The target is 3-hydroxyacyl-CoA dehydrogenase from Actinomycetota.

Target sequence: MSSAALARAHTPVPAPVPAAQKPRVLPAPASPYSRKRRTLGDPTPLACTVAKTALEVVLGGAGVETLTRWVAPELRESLAFQHSLARRAGVRAEPSVRIARVRVFRVSATAAEVSVVAQQGEHARAIAMRLEDVAGRWLTTVLEVG

Starting minibinder sequence: EIFLFTLKRNGITVFVLAIIYEDKKRKKYNGIIRVVDDGGHSRIVRFESDRPMTEEELKEFVKEILDQ

Here is the predicted structure of the unmutated complex.
């Protein structure tokens, strides 16, 4: 009886086979989406990125420069001020912030409201956002960290 | 599991949100990828994988999709 041989049989299995194990794109449903570029699509990925980065900024980690194109000037200035205060107080961001939950409410063709729960170590933080259509792009106009 | 990252493509920033979950009954990983470009236009891609994927593998997969 070779229990040791059986135990070894399930350890170093050859690594994934490259080409045969690539992810497969599944058929998309017939799209109701407009081809017109004037209509803004789902802001969720942008909103989550802004929320995560903004939290990192207010915690004294990332600077605001990466958000310049996606947040209103007034909001960018507010975040820069909060960043500066955190840095002067010696506060530094935790190593990672991750998005745990997101809800998006498309209020109109030109506005969306987003609620994000982000996990910062053992703490959960709520972030409330509003995004608006400005010149054909999503722009964050309100962002509050709870 | 949620993955969140950006990619640059021909000078354009693309925002990606991917949600991946295990279907233990079929022993597969299913995912839905939402992509938004600088102009706010979005694309949704669904996919299936035989194994879990890292963020780096997802980035390469999305790049391949966008180049099609």
């Amino acid at each position: 009886m070779s229990s040791a041989a059986l135990a070894r049989a399930h350890t170093p299995v050859p690594a994934p086979v490259p080409a045969a194990q690539k992810p497969r794109v599944l058929p998309a449903p017939a799209s109701p989406y407009s081809r017109k570029r004037r209509t803004l699509g789902d802001p969720t990925p942008l909103a989550c990125t802004v929320a995560k980065t903004a939290l990192e900024v207010v915690l004294g980690g990332a600077g605001v420069e990466t958000l310049t194109r996606w947040v209103a000037p007034e909001l960018r200035e507010s975040l820069a001020f909060q960043h500066s205060l955190a840095r002067r107080a010696g506060v530094r961001a935790e190593p990672s912030v991750r998005i745990a939950r997101v809800r998006v409410f498309r209020v109109s063709a030109t506005a969306a409201e987003v609620s994000v729960v982000a996990q910062q170590g053992e703490h959960a933080r709520a972030i409330a956002m509003r995004l608006e259509d400005v010149a054909g792009r999503w722009l964050t106009t309100v962002l509050e960290v709870g | 599991e949620i993955f969140l990252f950006t990619l640059k493509r021909n000078g354009i920033t693309v925002f990606v949100l991917a949600i991946i979950y295990e279907d233990k009954k079929r022993k597969k990983y299913n995912g839905i990828i939402r992509v938004v470009d600088d102009g706010g236009h979005s694309r949704i891609v669904r996919f299936e994988s035989d194994r879990p994927m890292t963020e780096e593998e997802l980035k390469e997969f999305v790049k391949e999709i966008l180049d099609q």

All structures and binding outcomes here are computed rather than measured.

## Mutant 1: G39D and H41R

The binder's loop residue Gly39 grazes target Leu40, Gly136 and Arg137, while its His41, on strand 4, has no consistent partner. The modeled complex suggests that these swaps greatly loosen binding versus the starting design, which remains the working design. No reliable pose emerges to show which swap is responsible.

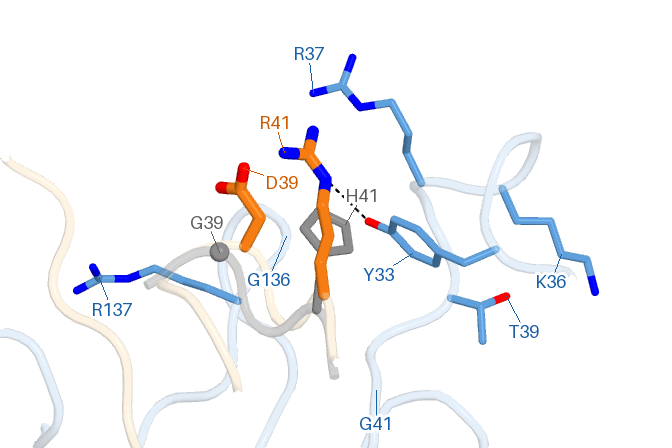
G39D and H41R near target Tyr33, Thr39 and Arg137, with old side chains gray, new ones orange and target residues blue. Throughout, dashed lines are the polar contacts of just the one model drawn; a bond that most other predictions lack is treated as absent in the text.

## Mutant 2: F47Y

Phe47, on binder strand 4, rests against target Pro23. Taken on its own, F47Y appears to strongly disfavor predicted binding. The mutant has no convincing placement; perhaps the added hydroxyl is hard to accommodate at this nonpolar contact.

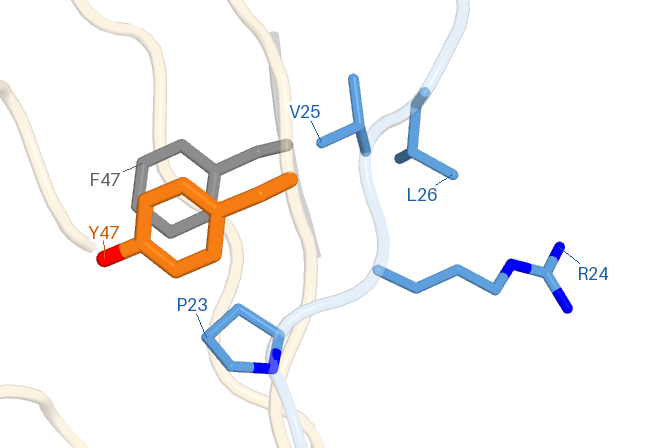
F47Y beside target Pro23, Arg24, Val25 and Leu26.

## Mutant 3: L17F and S49I

Binder Leu17, on strand 2, touches target Thr44 and Pro45, and binder Ser49, on strand 4, meets target Pro23. With both swapped, predicted affinity falls sharply. Both replacements are larger, so crowding is plausible, but there is no dependable pose to check.

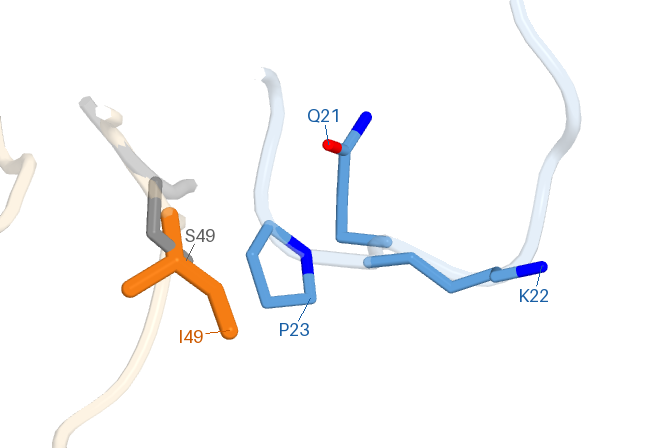
S49I beside target Gln21, Lys22 and Pro23.

## Mutant 4: V36A and R43M

Val36, on binder strand 3, sits against target Pro45, while binder Arg43, on strand 4, makes no lasting contact. Think of this pair as a large upgrade to predicted binding; both swaps enter the working design.

Ala36 still reaches Pro45, and Met43 brushes target Ser31. The bigger change is at binder Asp38, which leaves target Trp70 and gains a salt bridge to target Arg137 and a backbone hydrogen bond to target Trp138. Binder Arg34 and Gly40 lose contacts with target Pro45 and Gly41, respectively. A smaller side chain may let the loop resettle, or removing a positive charge may suit this arginine-rich site, but the two effects cannot be separated.

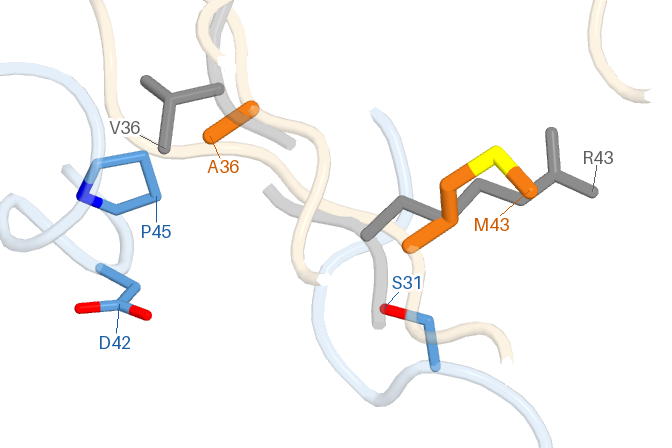
V36A and R43M with target Ser31, Asp42 and Pro45.

## Mutant 5: L4E and F47L

Leu4, on binder strand 1, nestles against target Cys48, Lys52 and Ile99, and binder Phe47 covers target Pro23. Modeling suggests that the pair binds far more loosely than the working design, with no credible pose. Burying a carboxylate could be costly, as could losing the aromatic ring.

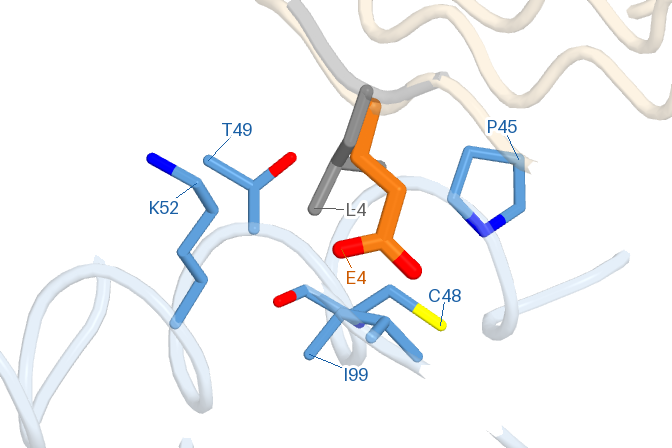
L4E overlaid on the earlier pose, near target Cys48, Lys52 and Ile99.

## Mutant 6: F47V

Here only binder Phe47, the ring against target Pro23, changes. By itself, the swap is predicted to strongly disfavor binding. No trustworthy complex results, and valine is probably too short to replace a flat ring lying on proline.

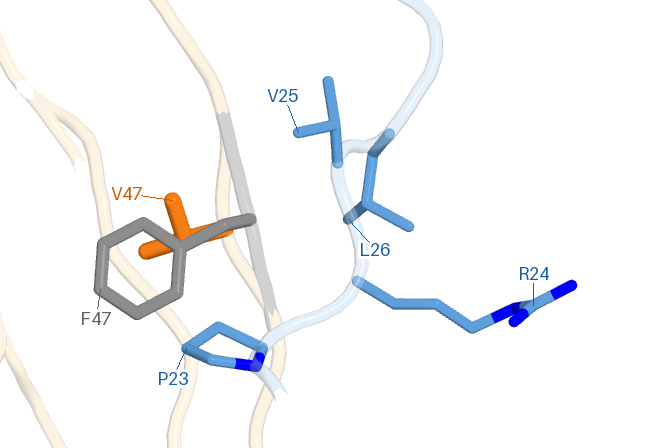
F47V overlaid on the earlier pose, near target Pro23 and Val25.

## Mutant 7: D38E and F47Y

The binder's loop residue Asp38 holds target Arg137 and Trp138, while its Phe47 contacts target Pro23. These swaps extend both side chains, and computed affinity drops steeply, leaving the pose uncertain. F47Y was already damaging alone, so this says little about Glu38.

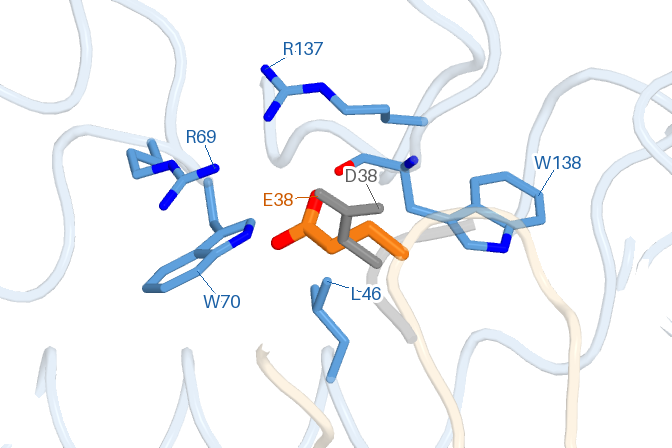
D38E overlaid on the earlier pose, near target Arg69, Arg137 and Trp138.

## Mutant 8: R34K

Arg34, on binder strand 3, forms a salt bridge with target Asp42. Think of R34K as an upgrade to predicted binding, and it is carried forward. Lys34 keeps the bridge and also lies against target Pro45. Its slimmer tip probably lets the aliphatic chain settle on the proline while the charges stay paired.

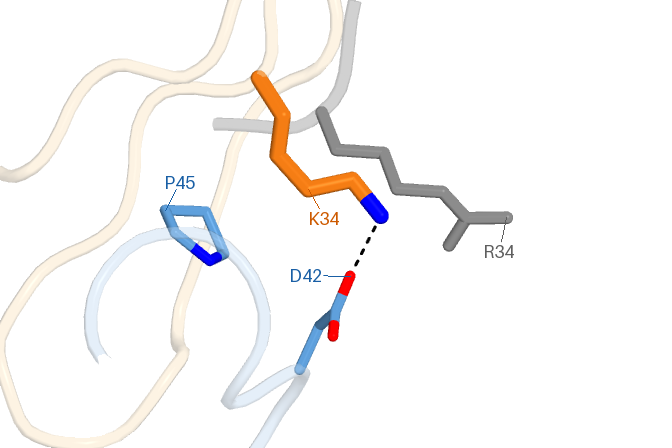
R34K with target Asp42 and Pro45.

## Mutant 9: H41S and F47E

Binder His41 now hydrogen-bonds to the backbone of target Thr39, and binder Phe47 still meets target Pro23. The modeled complex suggests that these swaps loosen binding.

The binder shifts: Ser41 hydrogen-bonds to target Arg37, Glu47 finds no stable partner, and binder Val45 leaves target Val25. Lost nonpolar packing is a likely cause, though the contacts do not explain why this pair suffers less than the other Phe47 mutants.

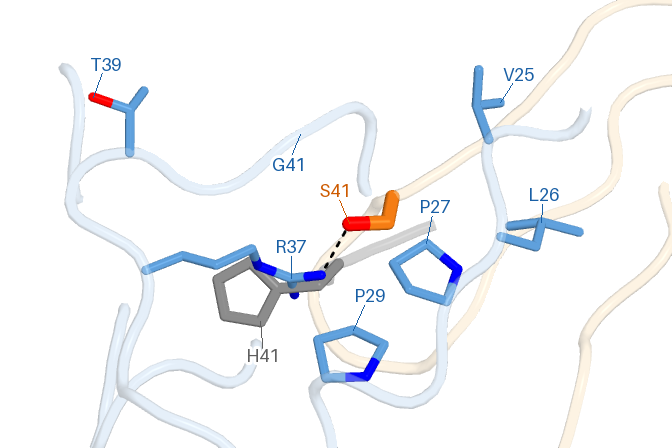
H41S with target Arg37, Thr39 and Gly41.

## Mutant 10: L4R and K34R

Binder Leu4 contacts target Cys48, Lys52 and Ile99, while binder Lys34 engages target Asp42 and Pro45. Taken together, the swaps appear to heavily disfavor predicted binding, and no clear pose remains. Arg34 was compatible with a defined complex in mutant 4, which points to L4R. It would put a long cation in a largely nonpolar patch beside target Lys52.

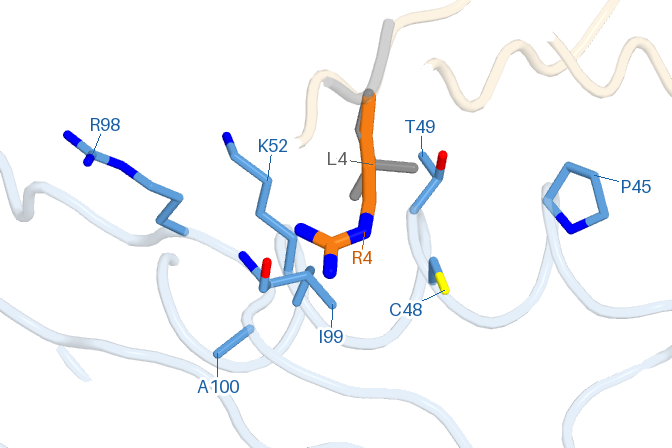
L4R overlaid on the earlier pose, near target Cys48, Lys52 and Ile99.

## Mutant 11: D38E and H41R

Binder Asp38 touches target Trp70, Arg137 and Trp138, and binder His41 bonds to target Thr39. With these swaps, predicted affinity falls a long way.

Glu38 keeps the Trp138 backbone bond and hydrogen-bonds to Trp70, but its salt bridge moves from Arg137 to target Arg69. Arg41 holds on to nothing consistently. The extra methylene may misplace the carboxylate, although the loss of histidine could matter as much.

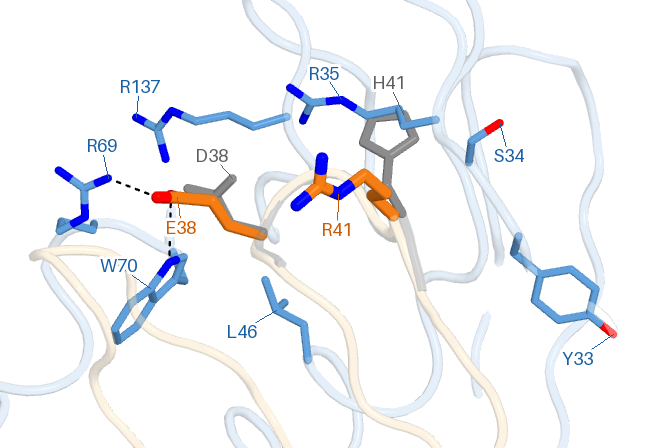
D38E and H41R with target Tyr33, Arg69, Trp70 and Arg137.

## Mutant 12: G39D and I44T

Binder Gly39 shares a backbone hydrogen bond with target Gly41, while Ile44, on binder strand 4, has no regular partner. This pair counts as an upgrade to modeled binding and joins the working design.

Asp39 forms a salt bridge with target Arg35, and Thr44 skims target Ala30 and Ser31. Binder Asp37 gains a hydrogen bond to target Tyr33 and binder Asp38 a bridge to target Arg69, though some packing is lost elsewhere. A more acidic loop plausibly suits these arginines, but neither swap is isolated. G39D also appeared in mutant 1, so its companion swap or the background seems to matter.

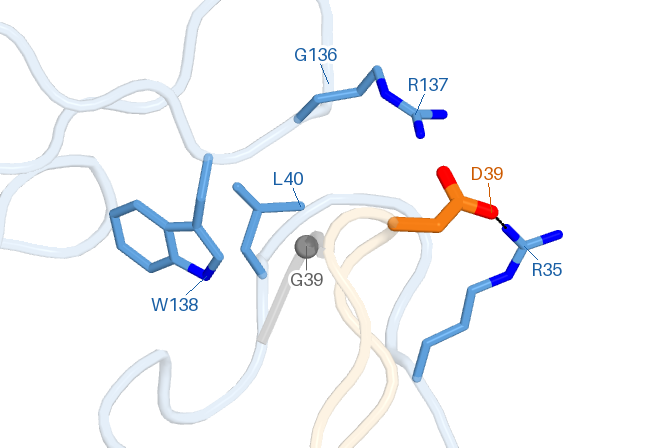
G39D with target Arg35, Leu40 and Arg137.

## Mutant 13: H41R and M53L

Binder His41 now lies along target Tyr33, Ser34 and Arg35, and the binder's loop residue Met53 touches target Pro23. The model suggests that the pair loosens binding. Leu53 retains Pro23, whereas Arg41 keeps Tyr33 and Ser34 but loses Arg35. Every mutant carrying H41R has lost ground, perhaps through charge repulsion, though it never appears alone.

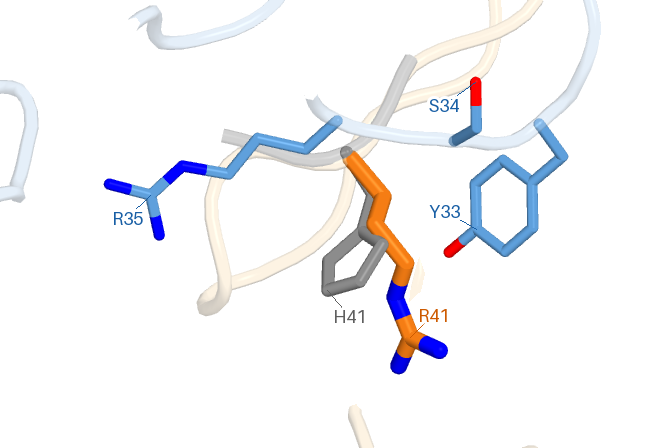
H41R with target Tyr33, Ser34 and Arg35.

## Mutant 14: F15R and S42R

Phe15, on binder strand 2, sits among target Pro45, Leu46, Thr49 and Trp70. Binder Ser42, on strand 4, fits against target Gly41 and hydrogen-bonds to the backbones of target Ser34 and Asp42. Together, the swaps are predicted to strongly disfavor binding. With no reliable pose, one can only infer that arginine is too polar for the first site, too bulky for the second, or both.

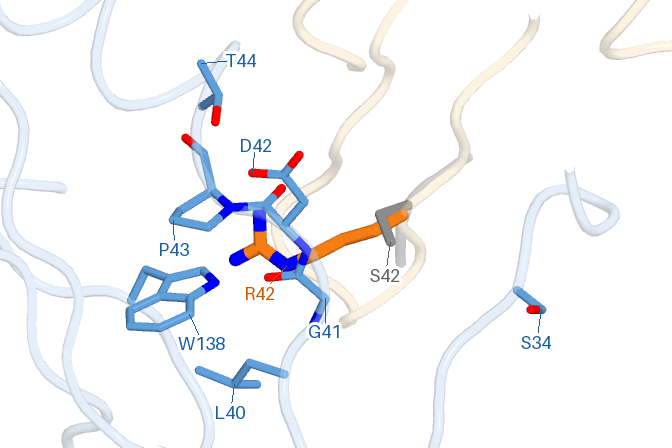
S42R overlaid on the earlier pose, near target Ser34, Gly41 and Asp42.

## Mutant 15: I2V and F61R

Ile2, on binder strand 1, touches target Ile99 and Ala100, and Phe61, on the binder's helix, covers target Pro23 and Val25. With both replaced, expected affinity plunges and the placement becomes uncertain. Adding charge to a hydrophobic contact seems likelier to blame than trimming a methyl group.

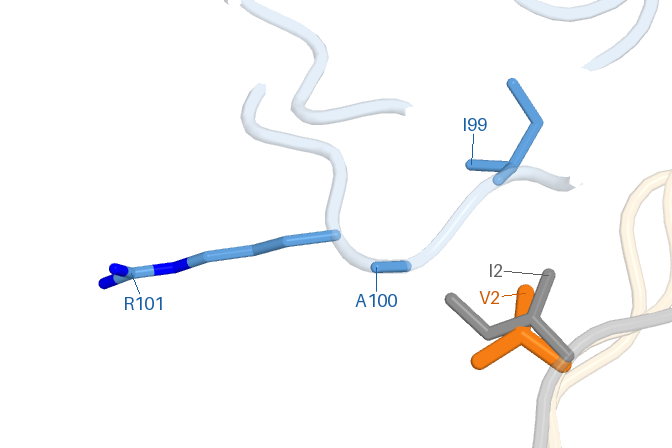
I2V overlaid on the earlier pose, near target Ile99, Ala100 and Arg101.

## Mutant 16: A36I and F61V

Binder Ala36 meets target Pro45, and binder Phe61 spans target Pro23 and Val25. Think of this pair as a major downgrade to predicted binding. No convincing pose is found; isoleucine may crowd Pro45, or valine may leave a gap where the ring was.

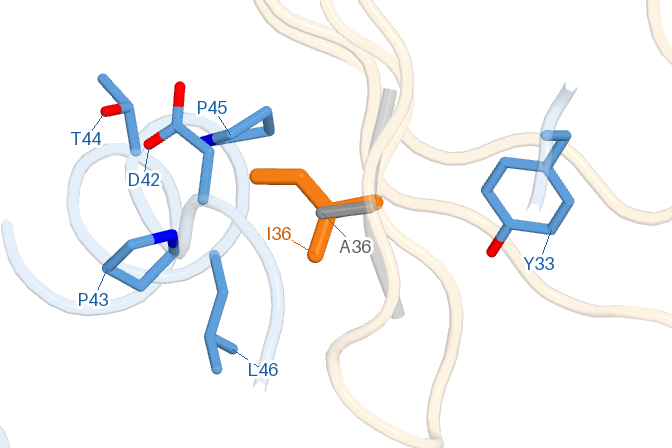
A36I overlaid on the earlier pose, near target Tyr33, Asp42 and Pro45.

## Mutant 17: S42Y and T44F

Binder Ser42 bonds to the target backbone at Ser34 and Asp42, while binder Thr44 lightly touches target Ala30 and Ser31. The modeled complex suggests much looser binding with these swaps.

Tyr42 leans on target Tyr33 and Asp42 without either hydrogen bond, and Phe44 reaches target Ala28. Binder Asp37 and Asp38 also lose their links to target Tyr33 and Arg69. The added bulk apparently costs more in polar contacts than it returns in packing.

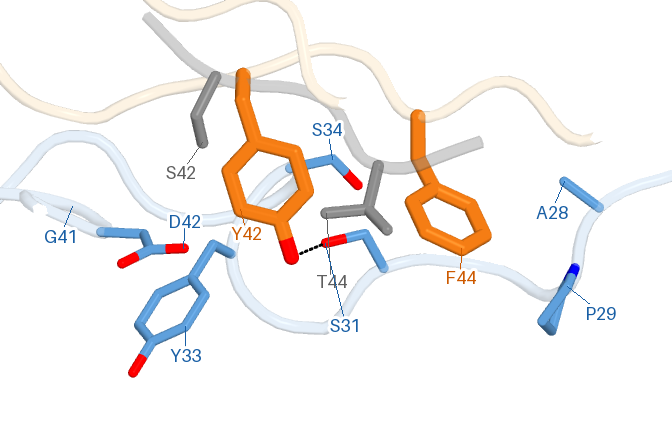
S42Y and T44F with target Ala28, Tyr33, Ser34 and Asp42.

## What the target wants

The best design is mutant 12, which carries R34K, V36A, G39D, R43M and I44T. It is predicted to bind far better than the start, with a confidently modeled interface.

Final sequence: EIFLFTLKRNGITVFVLAIIYEDKKRKKYNGIIKVADDDGHSMTVRFESDRPMTEEELKEFVKEILDQ

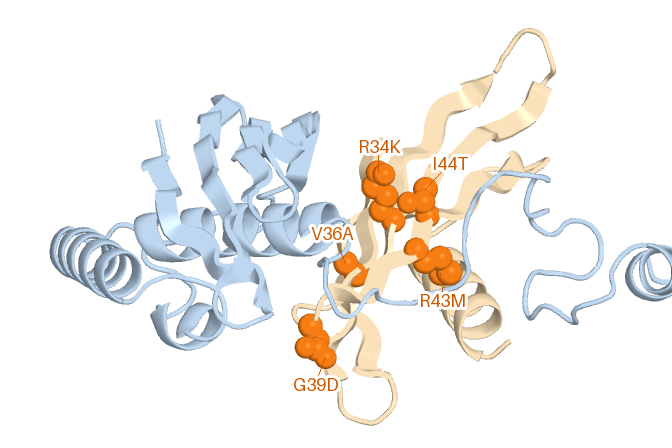
The final complex, with the target pale blue, the binder pale orange and side chains that differ from the start as orange spheres.

The predictions favor a binder that covers two nonpolar patches. Binder Phe47, Phe61 and Val45 cover target Pro23 and Val25, beside backbone pairing from binder Arg46 and Glu48 to target Leu26 and Arg24. Binder Leu4, Phe15 and Leu17 cover the target helix from Pro45 to Lys52. The case for phenylalanine at 47 is the firmest, since tyrosine and valine each fare badly alone.

Between these patches, the predictions favor lysine over arginine at binder position 34, facing target Asp42. They also lean toward small residues at binder positions 36 and 42, histidine at 41, and aspartates at 38 and 39 facing target Arg35, Arg69 and Arg137, although those preferences rest on paired swaps. With the same caution, they argue against charge at binder positions 4, 15, 47 and 61, bulk at 36 and 42, a longer acid at 38, and arginine at 41.